# Editing a nanobody against a Liquorilactobacillus transferase

The target is a 4'-phosphopantetheinyl transferase domain-containing protein from Liquorilactobacillus.

Target sequence: MPLKVGVDLVTTARVKPLIDNQLAGFLQQFTANEQLEAAHCHDELLYFTERFAAKEAVLKSLNILIKREFFVEIETLNNGFGKPVPHISGSVKEIFTGKKLQQLDLSLSYENGFVIAIAVVN

Starting nanobody, numbered sequentially: QVQLQESGGGLVQAGGSLRLSCAASGHTSRIYVMGWFRQAPGKEREFVGAISTLIGATSYADSVKDRFTISRDNAKNTVYLEMNNLKPEDTAVYYCAAKKGGLRLSRDPDEYDYWGQGTQVTVSS

Predicted starting complex, target first:
Amino acid sequence: MPLKVGVDLVTTARVKPLIDNQLAGFLQQFTANEQLEAAHCHDELLYFTERFAAKEAVLKSLNILIKREFFVEIETLNNGFGKPVPHISGSVKEIFTGKKLQQLDLSLSYENGFVIAIAVVN
Amino acid sequence: QVQLQESGGGLVQAGGSLRLSCAASGHTSRIYVMGWFRQAPGKEREFVGAISTLIGATSYADSVKDRFTISRDNAKNTVYLEMNNLKPEDTAVYYCAAKKGGLRLSRDPDEYDYWGQGTQVTVSS
């Protein structure tokens, strides 16, 4: 089975003004559960940057045109051990299953203002 | 540029209830989190709870969880602290605080940009 990969690189500097100045609009790209996690996390700037990068990485791994309406269909929440776990729904899920994909995994890393997200589908 | 006015403090018997209000005025358009803190004589200012004005999520200090409830009325730019089953150790000056930007329900008073003058709550035995 061939692997498909998507990668995205996002700076916290890009996300900070959205949180500071345009938060109500920015939140529309996140699920209610992601918003709730963000409200209780230690570092909301990092949290939003990571989830934004994750959404883009997943869409890139599916080789589809990125549209804002897809962002709420790609949800990444921490499990009971603090590991980010991706879930897809709606149109993105239909594309995923239509391509006969069965597995989606995600890795996130952060250093010095840069978040990298890597999505692997198989 | 933001003014916060607490009200509703007073003297109450142990086991009783009290509701505090905090009205925000001025340039409130980027106030997305409001919090309640308290300070007893000789102690540092302590987190009580916070609420997001955008999504309604709340967070509470463990010592008041299940007894205190924070709610909001966005039309009035007002948040409330309902205090039930009050205990003598709840005696303090209660402060309303507001934070510019962000969604995080911070427990750190240094993250809050605006503060009210405080209202006294005294719980008698």

Every structure and binding outcome here comes from prediction rather than measurement.

Candidate 1. The edit is L105F in the binder's CDR3, where leucine packs against target Ala39 and His40 and shares a backbone hydrogen bond with Ala39. The resulting binder is a weaker predicted hit than the template, the best design so far. Phenylalanine keeps those contacts, but binder Arg30 and Thr58 lose their hydrogen bonds to target Asn21 and His40. The larger ring may nudge the nanobody out of position.

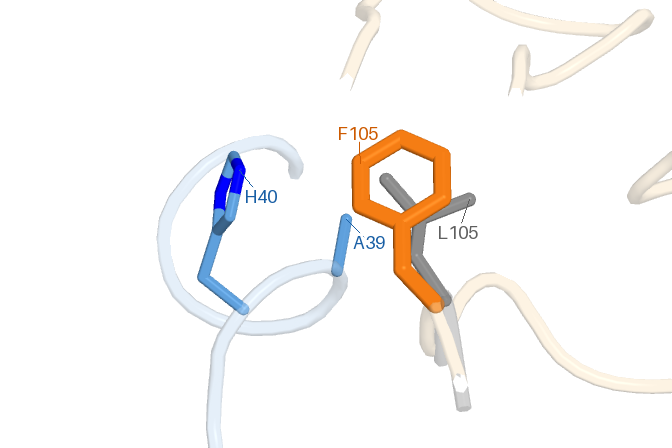
L105F beside target Ala39 and His40, with the old side chain gray, the new one orange and target residues blue. Dashes in these pictures mark polar contacts in a single prediction; only those that persist from model to model count as bonds in the text.

Candidate 2. Y32F changes a CDR1 tyrosine resting on target Leu23, and G102N changes a CDR3 glycine that grazes target Ile19, Leu23 and Glu44. Predicted affinity is sharply diminished, and no reliable binding arrangement emerges. Asparagine may crowd the space around the glycine, or the lost hydroxyl may matter, but the pair cannot be separated.

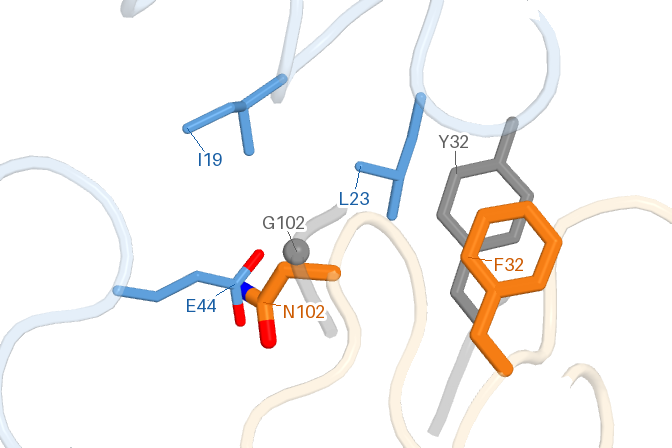
Y32F and G102N with target Ile19, Leu23 and Glu44.

Candidate 3. I55Q replaces a CDR2 isoleucine packed against target Gln35, while L105F again replaces the leucine on target Ala39 and His40. With both edits, modelled affinity falls steeply, and the binder's placement becomes uncertain. L105F alone was less damaging, so glutamine appears to add to the harm, perhaps by bringing a polar group to a spot that suits hydrocarbon.

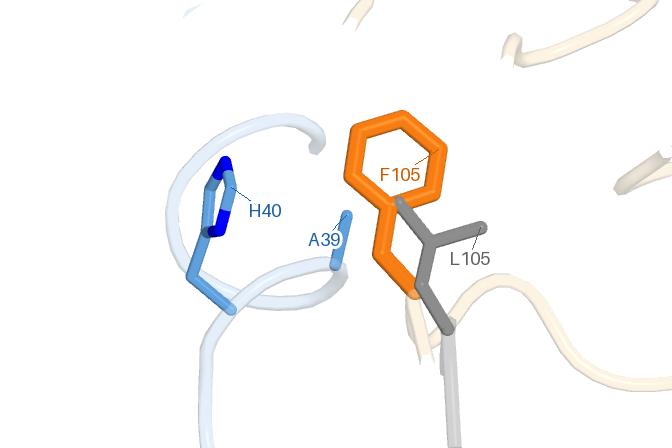
L105F near target Ala39 and His40.

Candidate 4. I55V trims one carbon from the isoleucine against target Gln35. The variant is predicted to bind less tightly than the template. Valine still reaches Gln35, but neighboring binder Leu54 loses its packing on target Leu23. Isoleucine's extra reach may help seat the whole loop.

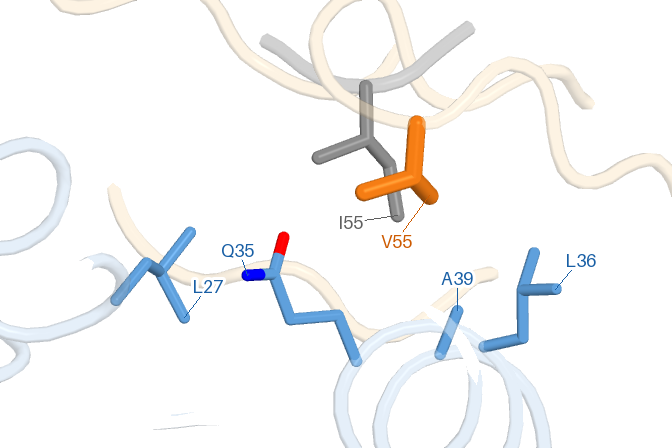
I55V with target Leu27, Gln35, Leu36 and Ala39.

Candidate 5. L54N swaps out the CDR2 leucine lying against target Leu23 and Ala24. This binder is a comparable hit in the predictions, and the template stays. Asparagine hydrogen-bonds to target Gln35, while binder Tyr32 and Ile55 gain packing on target Leu27 and Leu36, respectively. Binder Arg30 leaves target Asn21, and Thr58 loses its bond to target His40, so gains and losses seem to cancel.

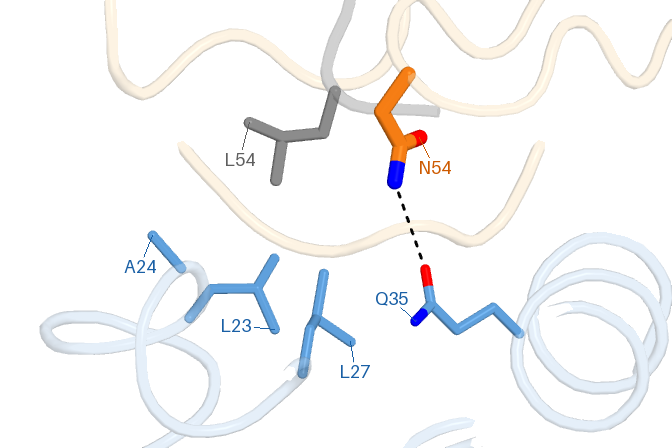
L54N among target Leu23, Ala24, Leu27 and Gln35.

Candidate 6. A57W puts tryptophan in CDR2, where alanine only brushes target Leu36, Ala39 and His40. Computed affinity is greatly diminished, and the model finds no convincing complex. The alanine's light contact probably marks a gap too narrow for a double ring.

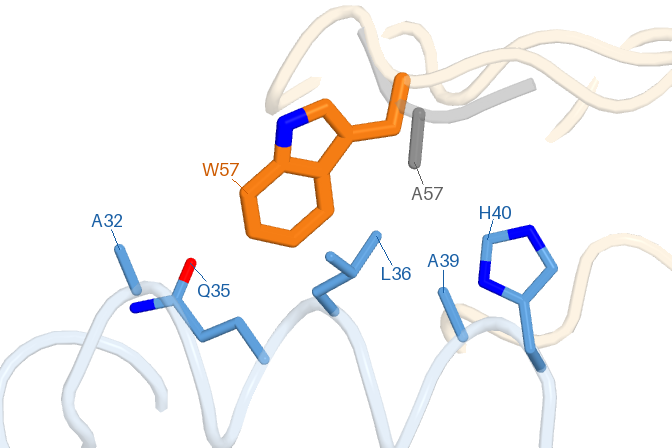
A57W with target Ala32, Gln35, Leu36, Ala39 and His40.

Candidate 7. R30E reverses the charge of a CDR1 arginine that packs against target Asn21 and hydrogen-bonds to it. Predicted affinity stays about where it was, and the edit is not kept. Glutamate merely skims target Asp20 and Asn21, which suggests that the arginine's contacts contribute little.

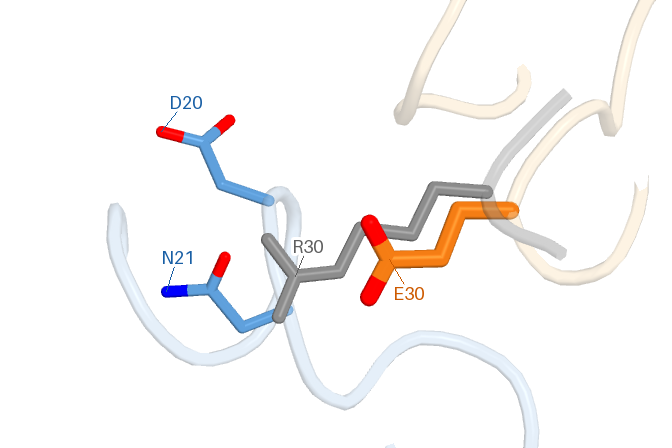
R30E near target Asp20 and Asn21.

Candidate 8. S59K replaces a CDR2 serine in faint contact with target His40. The variant is expected to bind far less tightly, and it has no dependable docked position. A long, charged lysine may be hard to accommodate here, though such a faint contact does little to explain so large a drop.

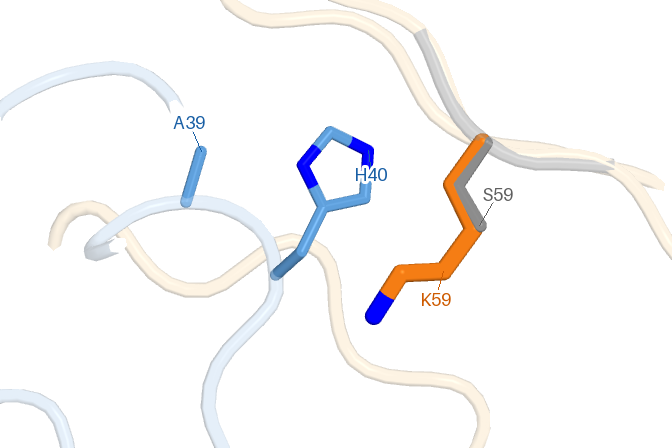
S59K overlaid on the template's pose, with target Ala39 and His40.

Candidate 9. L103I and R104N change adjacent CDR3 residues. The leucine packs on target Leu27, Gln35 and Ala39, while the arginine lies against target Glu44 and hydrogen-bonds to the backbone of Cys41 and His42. Both use their own backbones to bond to Glu44. The double variant is a stronger predicted hit and becomes the template. Isoleucine trades Ala39 for target Phe48, and asparagine bonds to the backbone of target Ala38, Ala39 and Cys41. The Glu44 contacts survive, and binder Leu54 gains target Leu27. Better hydrophobic fit or the short amide's bonds at the end of the target helix could explain the gain, but neither edit is isolated.

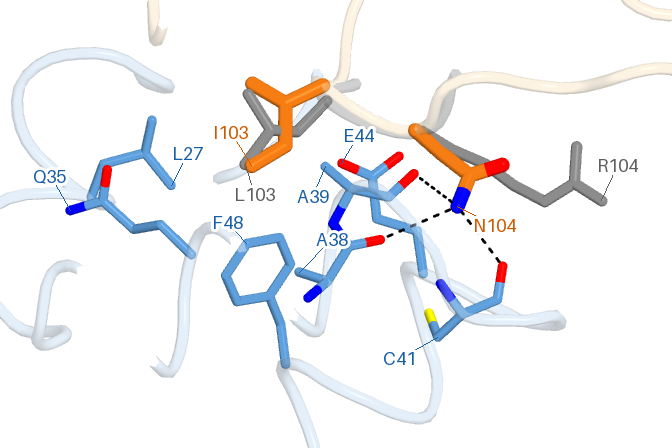
L103I and R104N with target Leu27, Gln35, Ala38, Ala39, Cys41, Glu44 and Phe48.

Candidate 10. I55W places tryptophan where the binder's isoleucine meets target Gln35. Modelled affinity is much diminished versus the new template, and no trustworthy pose remains. With smaller, polar and now bulkier replacements all faring worse, this site seems particular about isoleucine's shape and chemistry.

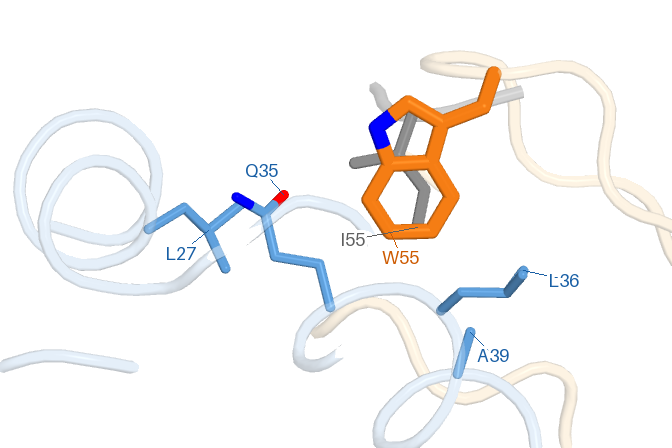
I55W with target Leu27, Gln35, Leu36 and Ala39.

Candidate 11. G102D puts aspartate at the binder glycine next to target Ile19, Leu23 and Glu44. Predicted affinity falls a long way, leaving the arrangement of the complex unresolved. Repulsion from Glu44 is plausible. So is crowding, which would also fit the result with similarly sized asparagine in candidate 2.

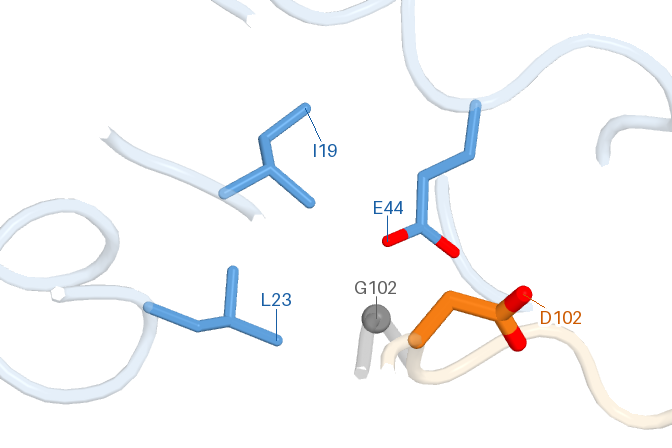
G102D near target Ile19, Leu23 and Glu44.

Candidate 12. Y32H replaces the binder tyrosine on target Leu23. The variant is predicted to bind more tightly and takes over as the template. Histidine keeps the Leu23 contact, and binder Leu54 picks up packing on target Ala24. The smaller ring may let CDR1 and CDR2 settle more closely against this helix.

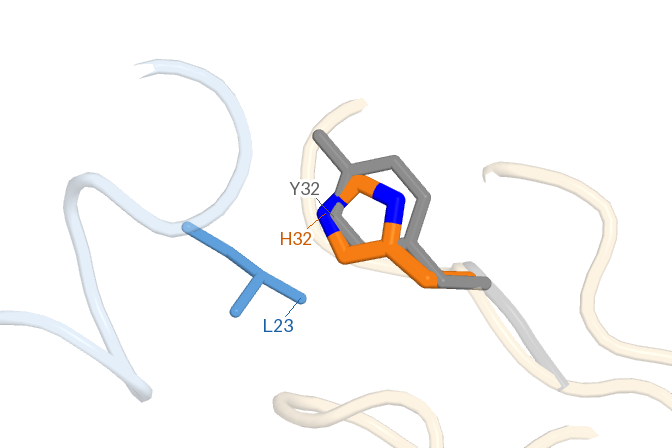
Y32H beside target Leu23.

Candidate 13. I31V alters a CDR1 residue with no lasting target contact, and N104R restores arginine where asparagine bonds to the backbone of target Ala38, Ala39 and Cys41. The binder is a comparable predicted hit, so neither edit is kept. Val31 likewise makes no steady contact. Arginine gives up those bonds but packs on target His42 and Glu44 and keeps the backbone bond to Glu44. Asparagine therefore looks dispensable, hinting that Ile103 mattered more in candidate 9, though I31V clouds the comparison.

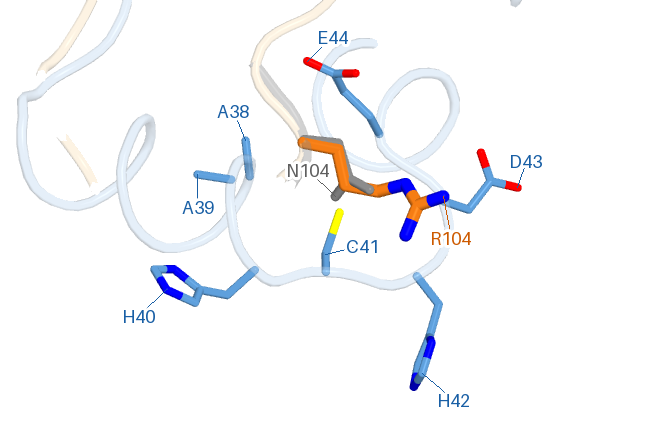
N104R alongside the target stretch from Ala38 to Glu44.

Candidate 14. G102S adds a small side chain at the glycine that lightly touches target Ile19, Leu23 and Glu44. Computed affinity is improved, making this the new template. Serine forms a hydrogen bond to Glu44. It is probably compact enough to fit where asparagine and aspartate may not, and it carries no repelling charge.

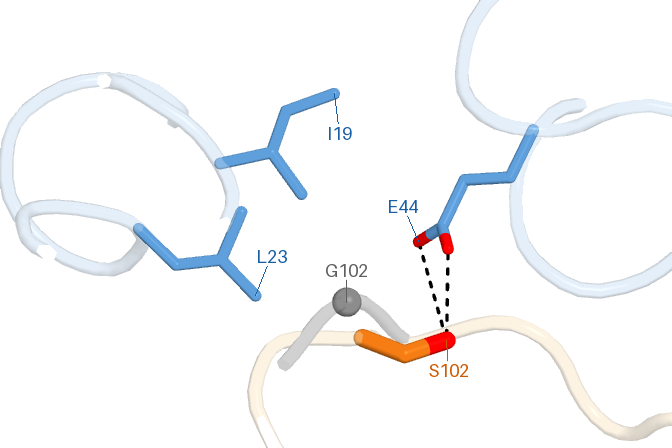
G102S with target Ile19, Leu23 and Glu44.

Candidate 15. M34V changes a CDR1 methionine without a steady target contact, and S102G removes the serine bonded to target Glu44. Predicted affinity falls, and the template stands. Val34 makes no steady contact either, and glycine only grazes its target neighbors, although binder Ile103 gains packing on target Ala39. Losing the serine's bond is the likely cause, in line with candidate 14, but M34V may contribute.

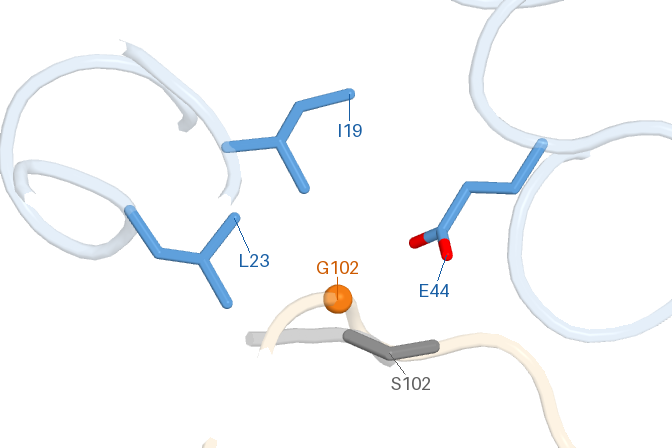
S102G with target Ile19, Leu23 and Glu44.

The best design overall is candidate 14, which carries Y32H, G102S, L103I and R104N. It has a confidently modelled interface and is predicted to bind far better than the starting nanobody.

Final sequence: QVQLQESGGGLVQAGGSLRLSCAASGHTSRIHVMGWFRQAPGKEREFVGAISTLIGATSYADSVKDRFTISRDNAKNTVYLEMNNLKPEDTAVYYCAAKKGSINLSRDPDEYDYWGQGTQVTVSS

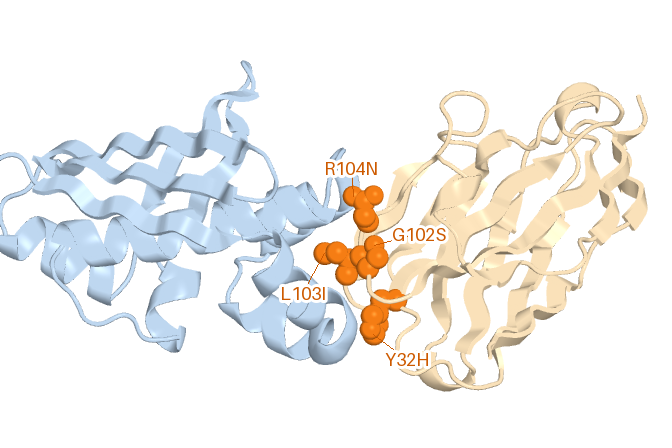
The final complex, with the target pale blue, the binder pale orange and side chains that differ from the start as orange spheres.

For this largely helical target surface, the predictions favor a compact CDR3 that combines hydrophobic packing with hydrogen bonds. At binder position 102, they prefer a small, neutral serine that bonds to target Glu44. Ile103 supplies branched hydrocarbon against target Leu27, Gln35 and Phe48. Position 104 appears to accept asparagine or arginine, both of which keep a backbone bond to Glu44, and leucine at 105 lies on target Ala39 with a backbone bond of its own.

In the other binder loops, the predictions favor histidine's small ring at 32 against target Leu23 and isoleucine at 55 against target Gln35. Leu54 covers target Leu23, Ala24 and Leu27, though asparagine was tolerated there in the starting design, as was glutamate at 30. The changes to avoid are mostly added bulk or charge: tryptophan at 55 or 57, phenylalanine at 105, lysine at 59, and aspartate or possibly asparagine at 102. Valine and probably glutamine at 55 are also disfavored.